# Side-chain changes in a nanobody against a PTS sugar transporter subunit IIA

The target was subunit IIA of a PTS sugar transporter from Eubacteriaceae, possibly a single domain of the full protein. Its binding site was built from helices and loops that placed hydrophobic side chains alongside polar and charged ones.

Target sequence: MDEKIEEVFHDVLLLSDIKTKEEVIKKMSDYLLDKGYITDEYYLATIERETIFPTGLPTKPIGTAIPHSEAENVVKPAVILAVLNNTVKFSDMSNRENEIDVGIVFLMALKGENNQINYLRNIADFCKEEENVLKIYNSKCKKEAMVIFSEEILMQST

Starting binder, a 121-residue nanobody (VHH): QVQLVESGGGLVQAGGSLRLSCAASGYISSSTNMGWFRQAPGKEREGVAAMLPVFGITLYADSVKGRFTISRDKGKNTVYLQMDSLKPEDTATYYCAASNSLLIQARPDQWGQGTQVTVSS

Predicted complex (target, then binder):
Amino acid sequence: MDEKIEEVFHDVLLLSDIKTKEEVIKKMSDYLLDKGYITDEYYLATIERETIFPTGLPTKPIGTAIPHSEAENVVKPAVILAVLNNTVKFSDMSNRENEIDVGIVFLMALKGENNQINYLRNIADFCKEEENVLKIYNSKCKKEAMVIFSEEILMQST
Amino acid sequence: QVQLVESGGGLVQAGGSLRLSCAASGYISSSTNMGWFRQAPGKEREGVAAMLPVFGITLYADSVKGRFTISRDKGKNTVYLQMDSLKPEDTATYYCAASNSLLIQARPDQWGQGTQVTVSS
């Protein structure tokens, strides 16, 4: 039996007028919850983890964050991207006393067998380049952002 | 399976230094997150330091910042913890840990057996 290998769900959300990191994580979590990817506990577990172990990265020209929760809060694997029309504060991963203006958020709902390190590497490699960050932050519609996400971050053909 | 083996623990006077080593047997990716935890008698195991190579960052507990330095020798699959200006409060069993996720800071995938560090006043 080739056990059913759950494909990781990918999507992009364009979000407006987000005021806090809690709000962006809530909207992204609700989206996945409604689709059956995560449990009821995922949001609060993710917020608690972000408080203790922040995920803000000082990418340029706009910061990035990678909120996530433990595998036990994940029903089916998903990685989704939110592009904000503004920025919200996340704490810096390397120094929680610093705050980062974040406009790009990756919500990672992955299980232990999913290749988490490859997602992290792909995100890091893409976001090293200011032109890449600017390209996705300036996306005009979901379709445009999804092409960038799929082809340049996930390294998939669309 | 990778096995993690710590060494370099011992007895040292306050203000002294120790260098812990963690050798990984078998393959471990250069992208794998590595870290150190410690557990003092009667206390919960706590994270001390971590390396997240994909992001090029290191993390430290507030209690050890400026005194401890984590480093890695890629060629030997060895992670180090340089511990300077040691205090009696640093007395604990120190564990090496590894993870392929950001959970290295709280819930790593693999642990070593630990090495004892005792700091006398």

All structures and binding effects were computed rather than measured. Residues are numbered sequentially along each chain, not by an antibody scheme.

In the starting model, the binder's CDR2 loop covered a largely hydrophobic patch that included target L57, I66, M93, L120 and A124. CDR3 lay across target F53, H68 and Q116 and reached the charged R49, E70 and E72, while CDR1 met target I117 and R121. Each candidate was made from the running best, initially this starting design, and compared with it.

## Candidate 1: S31Y+V54E

Binder S31, in CDR1, rested against target I117 and hydrogen-bonded to R121. Binder V54, in CDR2, contacted target I117, L120 and R121. Predicted binding for S31Y+V54E was far worse than that of the running best.

The variant could not be placed reliably on the target. Glutamate may have been costly to bury beside nonpolar side chains, or tyrosine may have been too large for the serine's place, but the two effects were not separated.

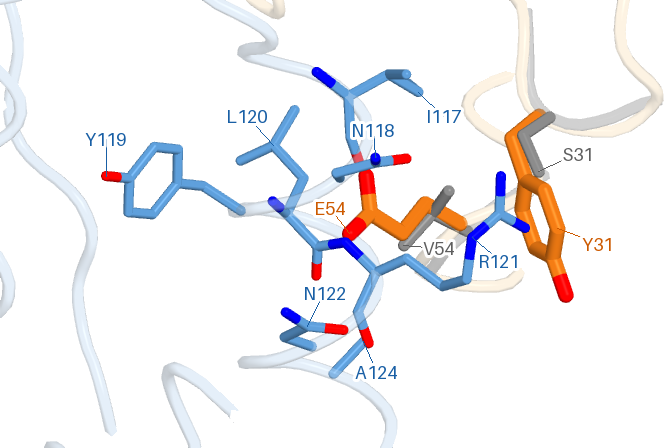
S31Y+V54E overlaid on the earlier design's pose near target I117, L120 and R121, with old side chains in gray, new ones in orange and target residues in blue. In every panel, a dashed line is a polar contact in that particular model; a bond that most other predictions lack is treated as absent in the text.

## Candidate 2: F55Y+L103F

Binder F55, in CDR2, sat among target L57, I66, M93, L120 and A124, and binder L103, in CDR3, lay against target R49 and E70. After F55Y+L103F, the binder was predicted to hold the target far more loosely than the running best did.

No dependable bound structure emerged. Tyrosine would bring a hydroxyl into a nonpolar pocket with few hydrogen-bond partners, a plausible penalty, although the larger ring at binder position 103 could also have contributed.

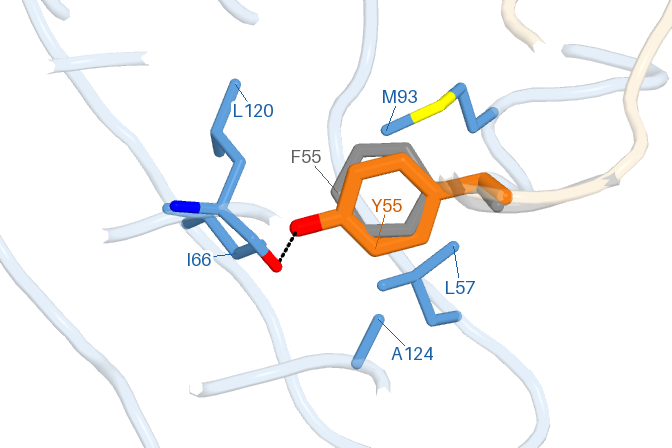
F55Y with target L57, I66, M93, L120 and A124.

## Candidate 3: S101Q

Binder S101, in CDR3, contacted target Q116. The S101Q variant was expected to show binding on par with the running best.

Glutamine met the same target residue and gained no other partner. The position apparently had room for a longer polar side chain without profiting from it, and serine was retained.

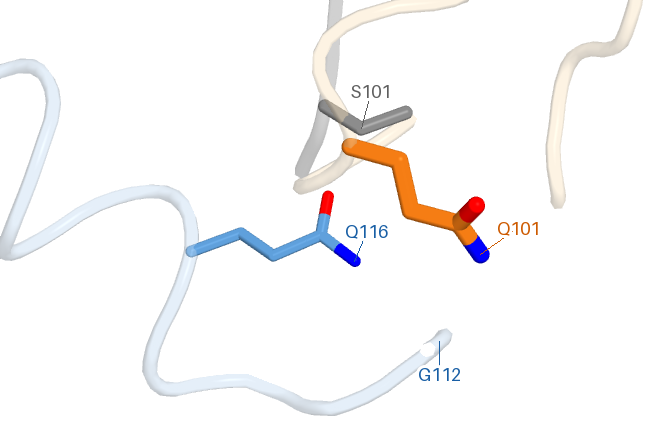
S101Q with target G112 and Q116.

## Candidate 4: S31A+L102N

This pair removed the hydroxyl of binder S31, the residue hydrogen-bonded to target R121, and put an amide at CDR3 position 102, where leucine lay against target H68 and L120. In short, S31A+L102N was predicted to bind far worse.

Its position on the target was too uncertain to assign contacts. Asparagine is close to leucine in size but polar, so it probably suited target L120 poorly. Loss of the serine hydrogen bond may have added to the cost.

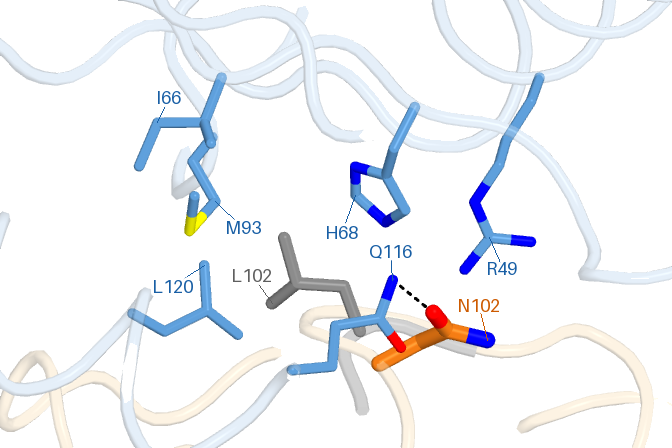
L102N with target R49, H68, M93, Q116 and L120.

## Candidate 5: S31P+A106I

Proline replaced binder S31 beside target I117 and R121, and isoleucine replaced binder A106, a CDR3 residue touching target F53. With S31P+A106I swapped in, the nanobody ended up a weaker predicted binder than the running best.

Binder P31 contacted target I117 and R121 but made no hydrogen bond, while binder I106 reached target R49 as well as F53. The added contact evidently did not secure a gain. The missing hydrogen bond, proline's rigid backbone or crowding by isoleucine could each have been responsible.

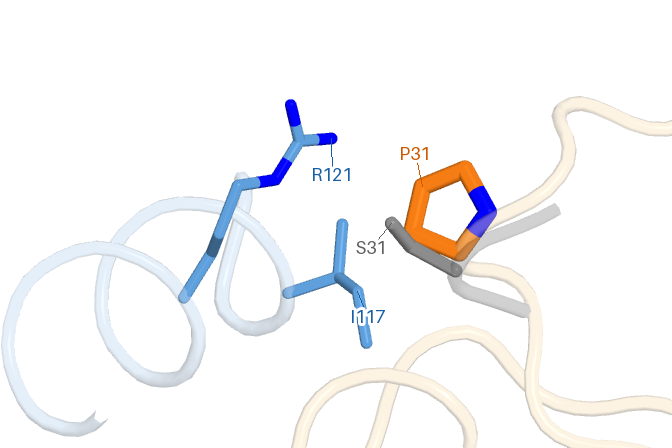
S31P with target I117 and R121.

## Candidate 6: L52I+N100T

Binder L52, in CDR2, only grazed target M93, and binder N100, in CDR3, rested on target I117. Against the target, the L52I+N100T variant was predicted to perform better than the running best, and it took over that role.

Binder I52 remained at the margin of target M93, and binder T100 made only slight contact with target Q116 and I117. These contacts did not explain the gain. Both new residues are β-branched and might have influenced loop shape, but neither could be credited alone.

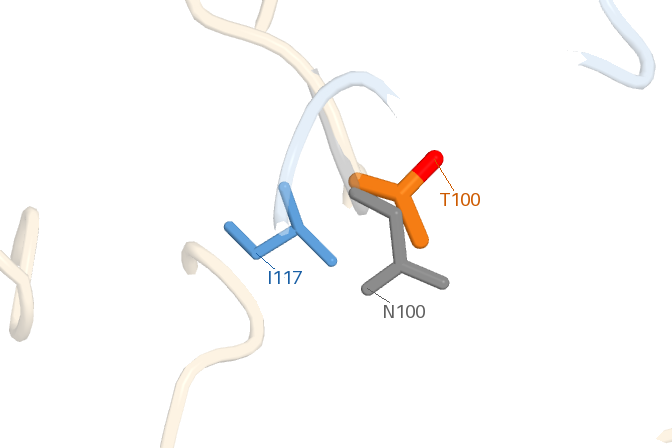
N100T with target I117.

## Candidate 7: I52T+V54L

Both changes fell in CDR2, where binder I52 brushed target M93 and binder V54 now contacted target L120 and R121. Computed binding for I52T+V54L was far worse than that of the running best.

The modelling gave no trustworthy arrangement of the complex. Leucine preserved hydrophobic character at position 54, so any harm there probably came from its size or shape. Alternatively, a polar threonine at position 52 may have unsettled the loop.

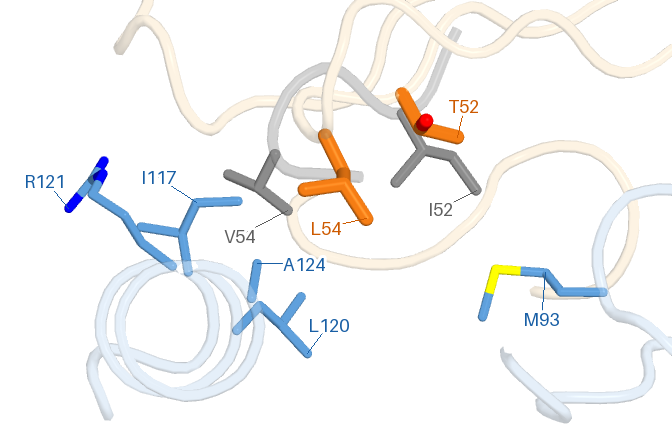
I52T+V54L overlaid on the earlier design's pose near target M93, I117, L120 and R121.

## Candidate 8: R107K

Binder R107, in CDR3, lay against target E70 and formed a salt bridge with E72. After R107K, the modelled binder held the target about as tightly as the running best did.

Lysine kept the contact with target E70 but lost the salt bridge, which suggested that this particular ion pair contributed little. The change was not carried forward.

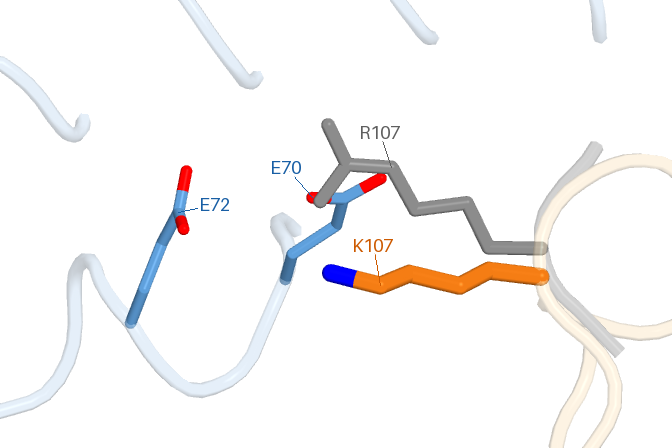
R107K with target E70 and E72.

## Candidate 9: L59V+T100N

Binder L59, in CDR2, contacted target S94. Binder T100, here returned to the original asparagine, had only skimmed target Q116 and I117. The L59V+T100N variant was expected to bind more strongly than the running best.

Binder V59 now contacted target M93, and N100 regained its packing against target I117, along with a backbone-to-backbone hydrogen bond to that residue. A more hydrophobic partner for position 59, a better-seated CDR3, or both could have accounted for the gain. The variant became the running best, differing from the start by L52I+L59V.

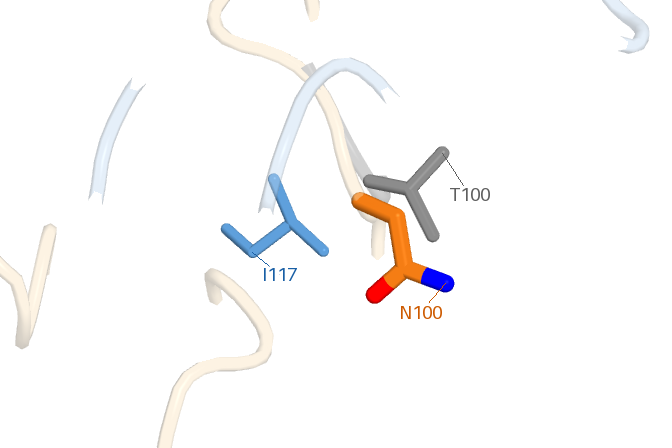
T100N with target I117.

## Candidate 10: F55Y+I57Q

Binder F55 still occupied the pocket formed by target L57, I66, M93, L120 and A124, and its CDR2 neighbor I57 covered target M93 and S94. The prediction for F55Y+I57Q, in brief, was far worse binding.

No reliable binding mode was found. Both changes added polarity against a largely nonpolar surface. F55Y had now appeared in two large losses, which cast suspicion on its hydroxyl, though it was never tested alone.

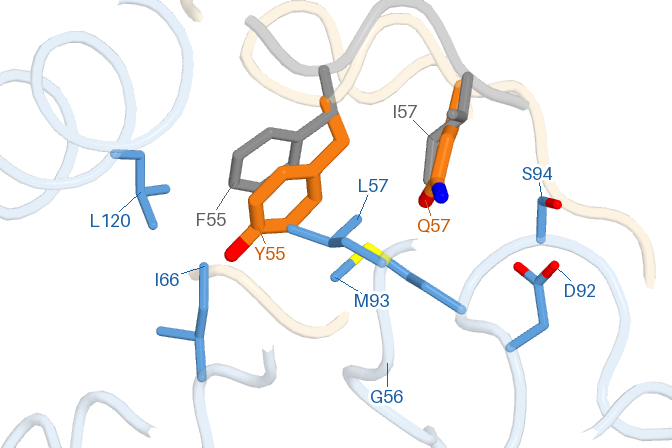
F55Y+I57Q overlaid on the earlier design's pose near target L57, I66, M93, S94 and L120.

## Candidate 11: T58S+L102T

Binder T58, in CDR2, lightly touched target S94. Binder L102 lay against target H68 and L120 and made backbone hydrogen bonds to target R49 and Q116. Swapping in T58S+L102T left a far weaker predicted binder than the running best.

Binder S58 kept its slight contact, whereas T102 met only target Q116. Elsewhere, binder V59 lost target M93, binder S101 lost target Q116, and binder N100 lost its backbone hydrogen bond. Binder L103 and I104 picked up target H68 and M93, respectively, and binder D62 came close to the like-charged target E97. This rearrangement suggested that leucine at position 102 had anchored CDR3 in a way that the smaller, more polar threonine could not, although T58S was not excluded as a contributor.

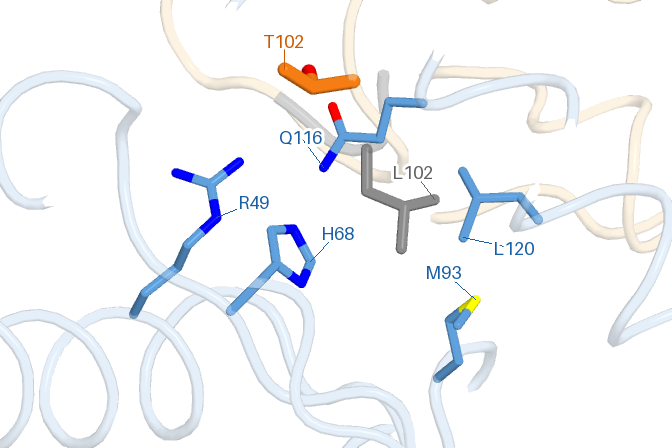
L102T with target R49, H68, M93, Q116 and L120.

## Candidate 12: L103D

Binder L103 placed a hydrophobic side chain against two charged target residues, R49 and E70. The L103D variant performed better than the running best in the prediction and was carried forward.

Aspartate made only marginal contact with target R49 and formed no salt bridge, so direct contacts did not account for the gain. A small charged residue may have suited this polar part of the site better than leucine, perhaps helped by longer-range attraction to the arginine.

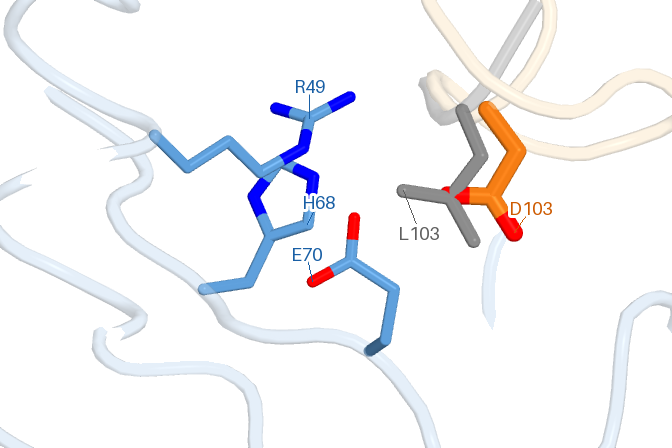
L103D with target R49, H68 and E70.

## Candidate 13: D109N

In the new running best, binder D109 in CDR3 contacted target E113, bringing two negative charges together. The D109N variant was predicted to show binding on par with the running best.

Asparagine replaced the like-charge pairing with a hydrogen bond to target E113. This looked favorable, but surrounding water may have weakened both the old repulsion and the new bond. Aspartate was retained.

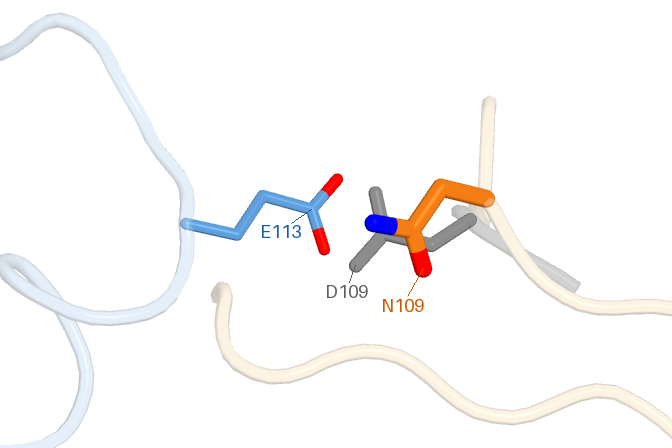
D109N with target E113.

## Candidate 14: R107H

Binder R107 still formed its salt bridge with target E72. After R107H, the binder was expected to grip the target about as tightly as the running best did.

Histidine only brushed target E70, and binder N100 lost a contact with target E113. As with lysine, the salt bridge appeared dispensable, this time with a side chain that is mostly neutral. The running best was unchanged.

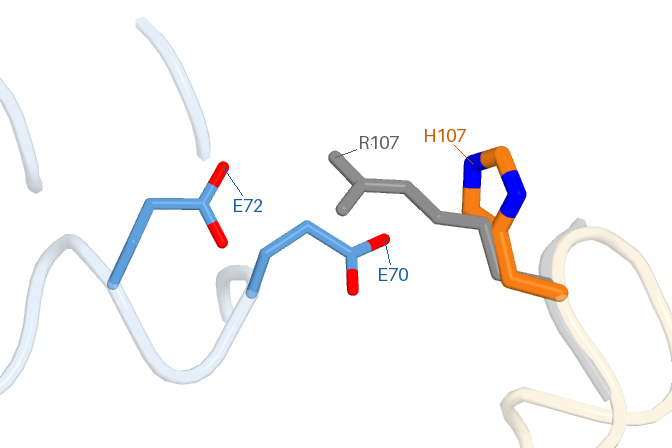
R107H with target E70 and E72.

## Candidate 15: T58Y

Binder T58 sat at the edge of the interface, in glancing contact with target S94. Against the target, the modelled T58Y variant performed on par with the running best.

Tyrosine made the same minimal contact despite its size, suggesting that the side chain pointed away from the target. The change was not adopted.

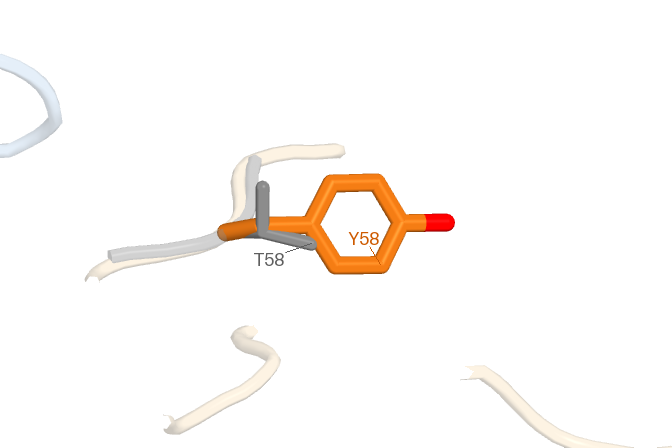
T58Y, with no target residue close enough to be drawn.

## The final design

The best design overall was candidate 12, which carried L52I+L59V+L103D relative to the start. It was predicted to bind far better than the starting nanobody, with moderate confidence in the modelled interface.

Final sequence: QVQLVESGGGLVQAGGSLRLSCAASGYISSSTNMGWFRQAPGKEREGVAAMIPVFGITVYADSVKGRFTISRDKGKNTVYLQMDSLKPEDTATYYCAASNSLDIQARPDQWGQGTQVTVSS

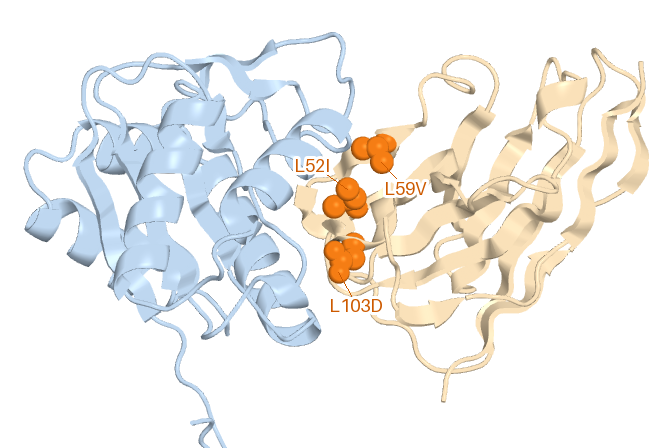
The whole final complex, with the target in pale blue, the binder in pale orange and the side chains that differ from the start as orange spheres.

## What this target wants from a binder

The predictions favored hydrophobic side chains over the patch around target M93 and L120: a compact valine at binder position 54, phenylalanine at 55, isoleucine at 57 and leucine at 102. Every candidate that made one of these larger or more polar fared far worse, so such changes appeared best avoided, although each came paired with a second change. Backbone hydrogen bonds from binder N100 to target I117, and from binder L102 to target R49 and Q116, accompanied this core, and framework K65 hydrogen-bonded to target N95. Serine remained the safest choice at binder position 31, again on paired evidence only.

The predicted gains came from around that core. They favored aspartate over leucine at binder position 103, near target R49, the only gain traced to a single change. Less certainly, they favored β-branched hydrophobic residues at binder positions 52 and 59. Binder positions 58, 101, 107 and 109 tolerated the single changes tried without improving, and neither losing a peripheral salt bridge nor adding a peripheral hydrogen bond appreciably altered predicted binding.